# Reshaping an antibody interface against ComFB

The target, competence protein ComFB from Gammaproteobacteria: MNFENIHNYYEKLVFERLQDEVAEKQGITDEDLLEDVACVALNRLPTRYVRYDVDTAFFMSDEERQHMEIQVAAAVDAALEYVQQNGLLHEAG

The starting antibody Fv: VH: DVKLVESGGGLVKLGGSLKLSCAASGFTLSVYYMSWVRQTPEKRLELVATINDDGSTAYHPDTMKGRFTISRDNAKNTLYLQMSSLKSEDTALYYCARIKLLEGLPMNYWGQGTTLTVSS VL: DVVMTQTPLSLPVSLGDPASISCRSSQSLLDSNGDSDLHWYLQKPGQSPKLLIYKVSNRYSGVPDKFSGSGSGTDFTLKISRVEAEDQGVYFCSQRRGGTYTFGGGTKLEIK

A model of the two together, with the target as the first chain:
């Protein structure tokens, strides 16, 4: 058995938003900050487990896709504000 | 910085084969769905293939099926296009493009392209 | 398959004038949420295409607000409020259904 093929689809969306909207567009490239933001955001999102050999993005219903996009945007934006205001989760690195 | 660099293009005879590469840097390739899009000499854009994030599923237009195979090696941050049975209409500039999963799956980054010329 | 038809094919425009480009699909692109995966790209001379507008009307990051998109169903429009020299190039619309994308034939915008 290979459980490496099971993933939380919200991880893909959070990581994409961090790359596109935070790193590339805002210039925030501190990896420790981005990882803390990802953790905070993911802990505030529901789960959506998929297998790797299932192409969810192309065939997800439009309603579910829009719902997930709204949730991810809100969670990542709030997580970024939280981490910037409260400092890194693992400060003594 | 986000960067996509295609390579492997060149001059190939009718019926020949060629493998294109696309090297990604400045981002984690395994996060993204990817595509190959070609621009014909008439400047028309045509999808060649799409591939999901782990390479388990690929989509090819009917005109490309059986001749072109998209693949990826996420450990090397590299996307590939294996082309065979090449025809004159395959002469084009080939781009790799990054697909954004959010916001309607647009192609939000394109490389500079690599040219394939198929000669008789 | 969904055919995307752009008009005009060539669009000469005086500097500072508005411009409008039409994109029509052979099938409705309207999804169950009242939205469409209809995107616009600009390919400047000697460059690769770059994303301008996603999902009909949303400007991609860094795109000036002089660009606006509209439309629904089968008819879509890209507008440029005041054309400048750096806006020259070929504009493409595209649609996505599943893993399949199709592109319009392009509209070449030039300063006359």
């Amino acid at each position: 058995m290979n459980f490496e093929n099971i993933h939380n689809y919200y991880e893909k969306l959070v990581f994409e938003r961090l790359q596109d909207e935070v790193a590339e567009k805002q210039g925030i490239t501190d990896e420790d900050l981005l990882e803390d933001v990802a953790c905070v955001a993911l802990n505030r999102l529901p789960t959506r487990y998929v297998r790797y050999d299932v192409d969810t993005a192309f065939f997800m219903s439009d309603e579910e896709r829009q719902h997930m996009e709204i949730q991810v945007a809100a969670a990542v934006d709030a997580a970024l504000e939280y981490v910037q205001q409260n400092g890194l989760l693992h400060e003594a690195g | 910085d986000v960067k996509l660099v295609e390579s492997g293009g060149g001059l190939v005879k009718l019926g020949g084969s060629l493998k294109l590469s696309c090297a990604a840097s400045g981002f984690t390739l395994s996060v993204y769905y990817m595509s190959w899009v070609r621009q014909t000499p008439e400047k028309r854009l045509e999808l060649v293939a799409t591939i999901n994030d782990d390479g388990s599923t690929a989509y090819h237009p009917d005109t490309m099926k059986g001749r072109f195979t998209i693949s990826r090696d996420n450990a090397k941050n590299t996307l590939y296009l294996q082309m065979s049975s090449l025809k004159s209409e395959d002469t084009a500039l080939y781009y790799c493009a990054r697909i954004k999963l959010l916001e309607g799956l647009p192609m939000n980054y394109w490389g500079q392209g690599t040219t394939l010329t198929v000669s008789s | 398959d969904v055919v995307m038809t752009q008009t005009p094919l060539s669009l000469p425009v005086s500097l500072g004038d508005p411009a409008s480009i039409s994109c029509r699909s052979s099938q409705s692109l309207l999804d169950s949420n009242g939205d469409s995966d209809l995107h616009w790209y600009l390919q400047k001379p000697g460059q690769s295409p770059k994303l301008l507008i996603y999902k009909v009307s949303n400007r991609y990051s860094g795109v000036p607000d002089k660009f606006s998109g509209s439309g629904s169903g089968t008819d879509f429009t890209l507008k440029i409020s005041r054309v400048e020299a750096e806006d020259q190039g070929v504009y493409f619309c595209s649609q996505r259904r599943g893993g399949t994308y199709t592109f319009g034939g392009g509209t070449k915008l030039e300063i006359k």

The site was largely helical. It combined an acidic stretch (E16, D20) beside K12, a hydrophobic patch (V54, A57, F58, F59), and a polar flank (D62, R65, Q66, E69).

Antibody residues are marked HC (heavy chain) or LC (light chain), and unmarked residues belong to the target. Numbering is sequential along each chain. All structures and binding effects came from structure prediction, not from experiment. Each design was compared with the incumbent, the best design so far, and its replacements were kept only if it ranked higher.

## 1. HC L29F and HC L105G

With HC L29F and HC L105G, the antibody was predicted to bind far worse than the starting design. HC L105 in CDR-H3 had rested against A57 and F58, whereas HC L29 in CDR-H1 had made no consistent target contact. Glycine removed a hydrophobic side chain, and phenylalanine may have disturbed its own loop. The new complex could not be modelled reliably, and the two effects could not be separated.

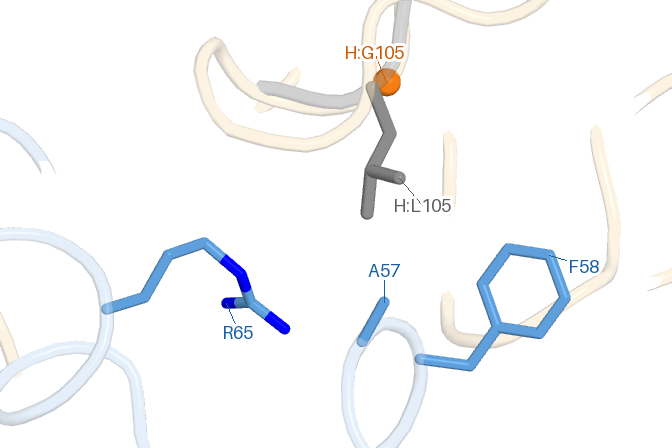
HC L105G is overlaid on the earlier pose, with the old side chain in gray, the new residue in orange, and target A57, F58 and R65 in blue. Each close-up shows one of several predicted models, with close polar atoms joined by dashes; the description keeps to bonds found in a majority of the models.

## 2. HC V31F, HC D53K and HC I99A

The design combining HC V31F, HC D53K and HC I99A ranked far lower. HC V31 had touched F15 and E16, HC D53 in CDR-H2 had formed a salt bridge with K12, and HC I99 had only grazed E16. Lysine facing lysine could have turned attraction into repulsion, but no dependable pose emerged, and the other replacements may also have mattered.

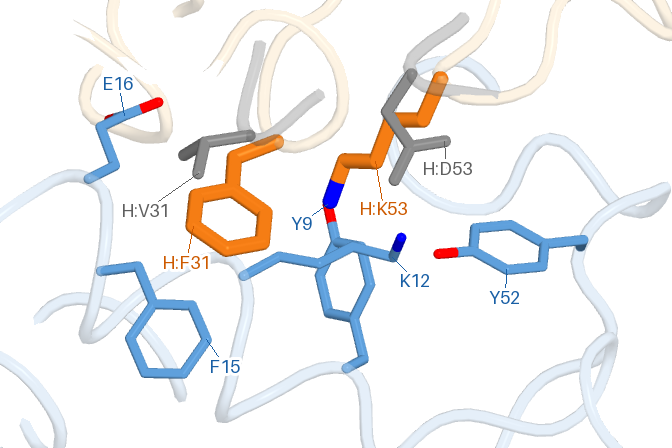
HC V31F and HC D53K are superimposed on the earlier pose near target K12, F15 and E16.

## 3. HC Y59M and HC L102W

Together, HC Y59M and HC L102W were predicted to impair binding. HC Y59 in CDR-H2 had hydrogen-bonded to D55 and lain against F58 and F59, while HC L102 in CDR-H3 had nestled among L13, E16 and E69. Methionine lacks tyrosine's ring and hydroxyl, and tryptophan may have been too bulky, although the new pose was too uncertain to tell.

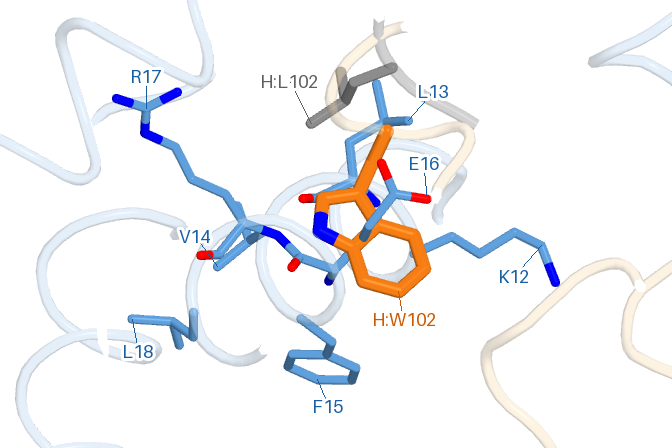
HC L102W is placed on the earlier pose beside target L13, E16 and R17.

## 4. HC D53Y and HC K100Y

An antibody carrying HC D53Y and HC K100Y was predicted to bind much more weakly. Both original residues had formed salt bridges, HC D53 with K12 and HC K100 with D20. Neutral, bulky tyrosines could have cost charge pairing or crowded the site. Their contacts could not be established.

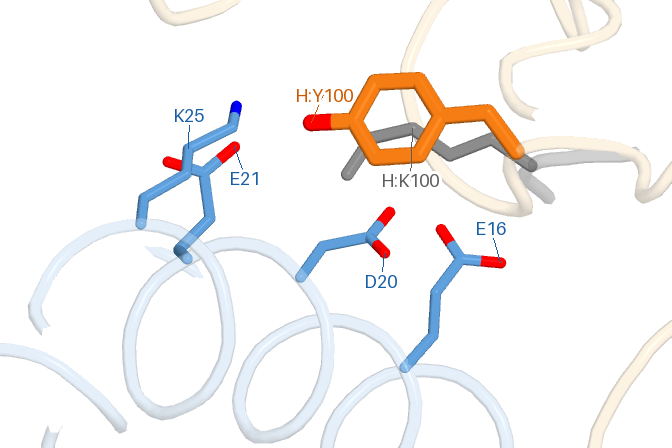
HC K100Y is overlaid on the earlier pose near target E16 and D20.

## 5. LC D37S

The single replacement LC D37S was predicted to improve binding greatly, and this design became the incumbent. Neither residue at this CDR-L1 position touched the target consistently, so direct contacts did not explain the gain. Removing a negative charge may have suited the acidic target. Elsewhere, HC L105 reached R65, LC N33 met E63 and the HC S30 backbone bonded to K12, while LC S32 lost its hydrogen bond to D62.

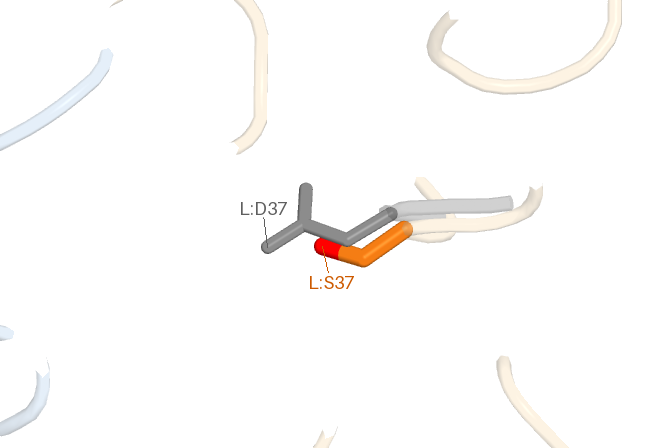
LC D37S is shown with no target residue near enough to draw.

## 6. HC L105D, LC D31S and LC N33H

Introducing HC L105D, LC D31S and LC N33H gave a design that ranked far lower than the incumbent. HC L105 had leaned on F58 and R65, LC D31 had sat near the like-charged D62, and LC N33 had hydrogen-bonded to the D62 backbone. Burying aspartate against F58 might have outweighed any relief of repulsion, but the pose was unreliable and no replacement was isolated.

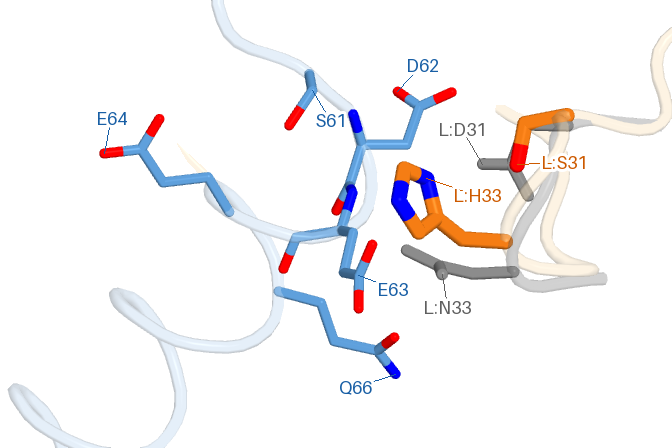
LC N33H and LC D31S are superimposed on the earlier pose near target D62, E63 and Q66.

## 7. LC G98E

With LC G98E in CDR-L3, the antibody was predicted to bind worse. Glycine had only brushed F58, whereas glutamate lay against F59, and HC T50 gained contact with F58. These added contacts did not explain the decline, a reminder that more contact need not mean a better design.

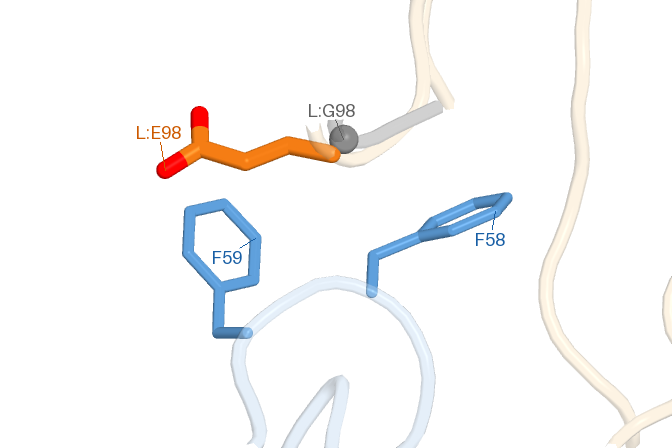
LC G98E appears beside target F58 and F59.

## 8. LC D35N and LC R96L

The design with LC D35N and LC R96L was predicted to bind more tightly and became the incumbent. LC R96 in CDR-L3 had touched F58 while holding its positive charge near R65. Leucine kept the F58 contact without that charge. In CDR-L1, LC N35 settled against Q66, which aspartate had scarcely reached. Either replacement could have helped by easing repulsion.

The pose also shifted. HC L47 met F58 and HC Y33 engaged target D53 and V54, while HC V2 left E24, and HC G26 and HC F27 left Q19.

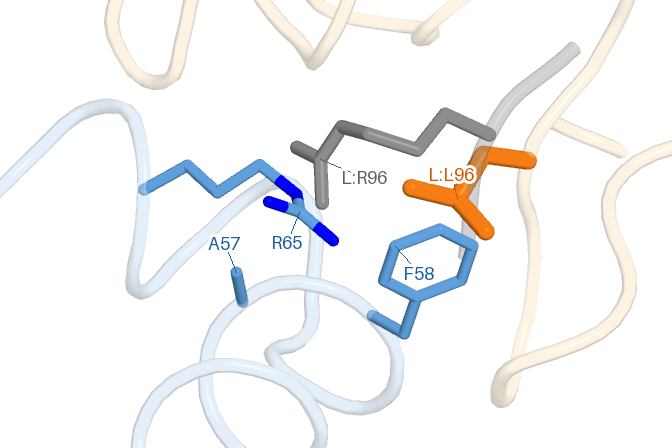
LC R96L is shown near target A57, F58 and R65, with the old binder laid onto the new pose.

## 9. LC S36A and LC S37D

Pairing LC S36A with LC S37D was predicted to impair binding severely. In the shifted pose, LC S37 had hydrogen-bonded to D62 through both backbone and side chain. Aspartate lost these bonds and set one negative charge beside another. LC position 36 barely reached D62 either way, making the aspartate the likelier cause, in agreement with design 5.

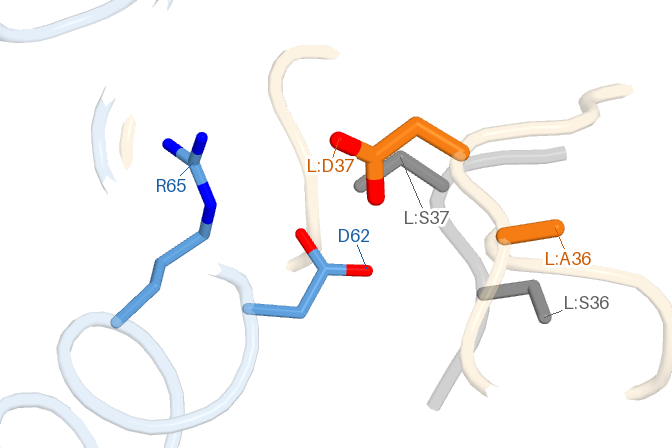
LC S37D and LC S36A are drawn with target D62 and R65.

## 10. HC Y59R

On its own, HC Y59R ranked far lower. Like tyrosine, arginine lay against V54, F58 and F59, and it even added a salt bridge to D55. However, the backbone hydrogen bond between LC G99 and F58 disappeared, as did the contact of LC N35 with Q66. An aromatic ring probably suited this hydrophobic patch better than a flexible, charged chain.

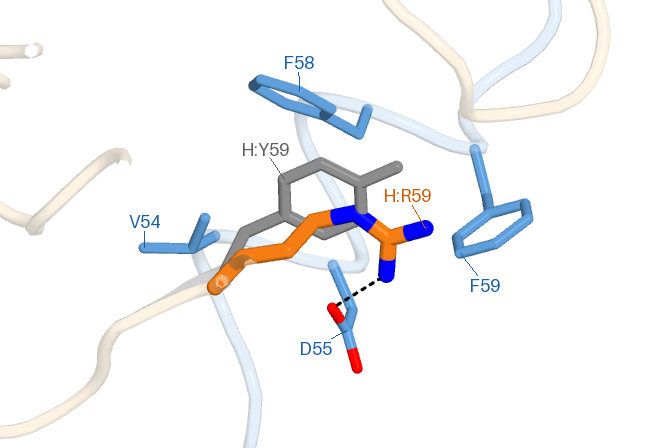
HC Y59R is shown among target V54, D55, F58 and F59.

## 11. HC N52H and LC G99F

The combination of HC N52H and LC G99F was predicted to bind far worse. HC N52 in CDR-H2 had hydrogen-bonded to target D53 and touched V54, and LC G99 had bonded backbone to backbone with F58. Larger rings may have blocked either close approach, though no trustworthy pose was available to show it.

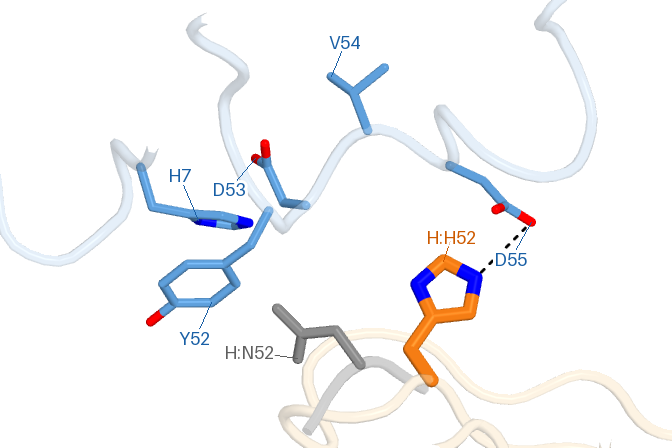
HC N52H appears with target Y52, D53 and V54.

## 12. HC T57S, HC K100S and LC G98E

A design carrying HC T57S, HC K100S and LC G98E ranked higher, and all three replacements passed into the new incumbent. HC T57 had hydrogen-bonded to target D53, whereas the smaller serine lay against it and bonded to the backbone of D53 and V54. HC K100S traded salt bridges with E16 and D20 for a hydrogen bond to E16. LC E98, like the glycine before it, only skimmed F58 and F59.

CDR-H1 also gained contacts with E16 and Q19, while HC E103 lost its backbone bond to E69. No replacement could be credited individually, and LC G98E alone had ranked lower in design 7.

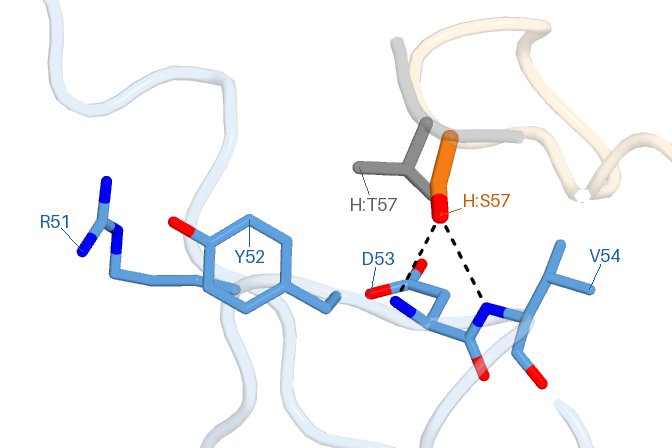
HC T57S is drawn beside target Y52, D53 and V54.

## 13. HC I99F

HC I99F in CDR-H3 was predicted to impair binding. Isoleucine had only grazed E16, while phenylalanine reached F58. Meanwhile HC L105 lost contact with R65 and LC D31 parted from D62, suggesting that the ring gained its place by disturbing the surrounding fit.

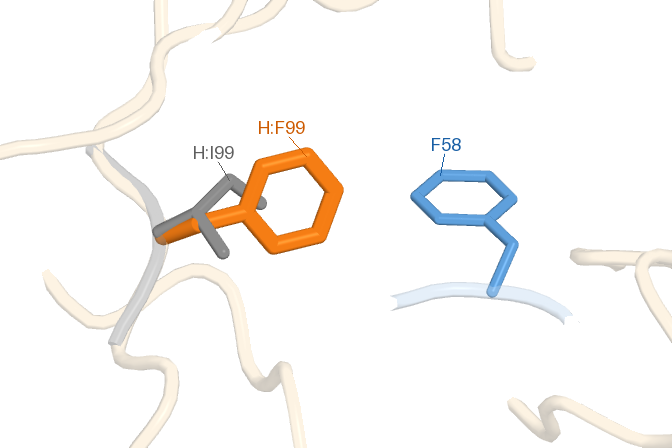
HC I99F is shown with target F58.

## 14. LC S36A

With LC S36A alone, predicted binding was essentially unchanged, and the incumbent stayed. Both serine and alanine made only glancing contact with D62, and a salt bridge gained between HC R98 and D20 brought no evident benefit. This pointed further to LC S37D as the cause of the drop in design 9.

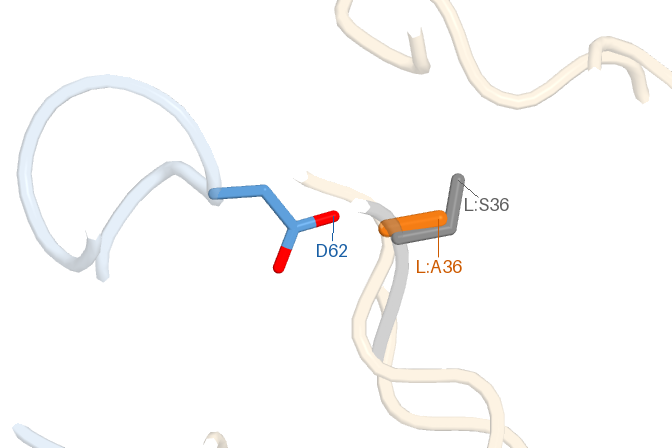
LC S36A appears near target D62.

## 15. LC G99S and LC Y101E

The CDR-L3 replacements LC G99S and LC Y101E gave an antibody predicted to bind much more weakly. LC G99 had bonded to the F58 backbone, and LC Y101 had rested against the same residue. Neither new residue held a target contact, and HC L47 and HC S57 lost contacts with target F58 and D53, respectively. Either replacement may have loosened the fit around F58.

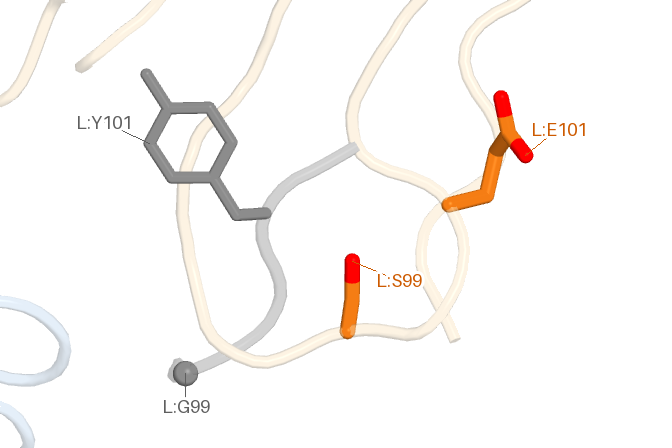
LC G99S and LC Y101E are shown with the old binder laid onto the new pose and no target residue near enough to draw.

## 16. HC L105G

Tested alone, HC L105G ranked far lower. Leucine had spanned A57, F58 and R65, and without it no reliable pose was found. Glycine probably left a hydrophobic gap and may have loosened CDR-H3. This fitted designs 1 and 6, which had also removed this leucine.

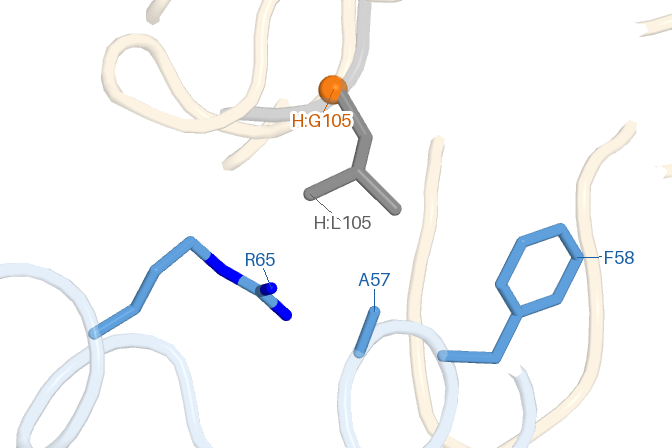
HC L105G is overlaid on the earlier pose beside target A57, F58 and R65.

## 17. LC G99K

The LC G99K design was predicted to bind far worse. Glycine's backbone hydrogen bond to F58 was lost, and lysine hardly touched that residue. Designs with phenylalanine or serine here had also fallen sharply, albeit with other replacements, suggesting that this close backbone approach tolerated side chains poorly.

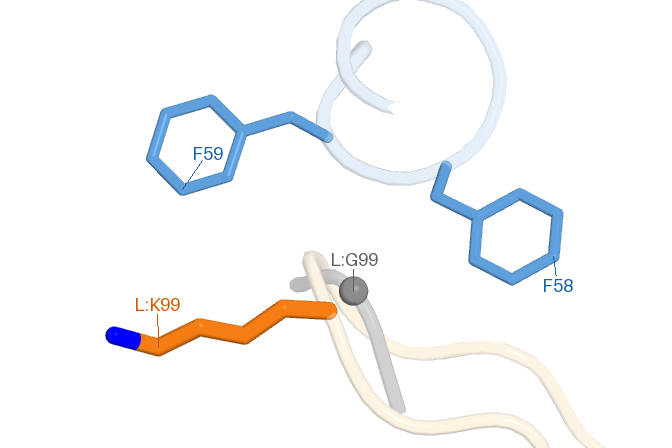
LC G99K is drawn with target F58 and F59.

## The resulting antibody

Design 12 was the best overall, with a confidently modelled interface, and was predicted to bind far better than the start. It carried HC T57S, HC K100S, LC D35N, LC D37S, LC R96L and LC G98E.

Its sequence: VH: DVKLVESGGGLVKLGGSLKLSCAASGFTLSVYYMSWVRQTPEKRLELVATINDDGSSAYHPDTMKGRFTISRDNAKNTLYLQMSSLKSEDTALYYCARISLLEGLPMNYWGQGTTLTVSS VL: DVVMTQTPLSLPVSLGDPASISCRSSQSLLDSNGNSSLHWYLQKPGQSPKLLIYKVSNRYSGVPDKFSGSGSGTDFTLKISRVEAEDQGVYFCSQLREGTYTFGGGTKLEIK

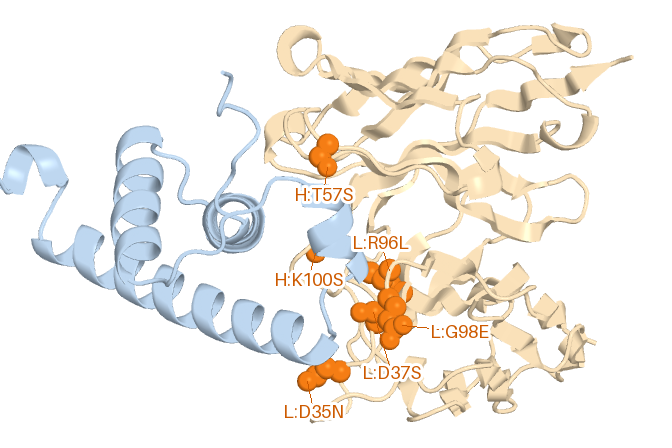
The whole final complex shows the target in pale blue and the antibody in pale orange, with side chains that differ from the start as orange spheres.

## What ComFB wants from a binder

The predictions favored a hydrophobic enclosure for F58, built from leucines at HC 47, HC 105 and LC 96 and tyrosines at HC 59 and LC 101, with glycine at LC 99 allowing a backbone hydrogen bond. Single replacements supported HC L105, HC Y59 and LC G99 most directly.

Near D62 and Q66, they favored neutral polar residues, clearly serine at LC 37 and possibly asparagine at LC 35. Other preferences rested on contacts and combined replacements. HC L101 and HC L102 covered L13 while their backbones bonded to E16, HC D53 paired with K12, and the small polar HC N52, HC S57 and HC S100 supplied hydrogen bonds around target D53 and E16.

The predictions argued against aspartate at LC 37, arginine at HC 59, phenylalanine at HC 99, a side chain at LC 99 and loss of the HC 105 leucine. A new contact or salt bridge did not pay when it came at the expense of the existing fit around F58.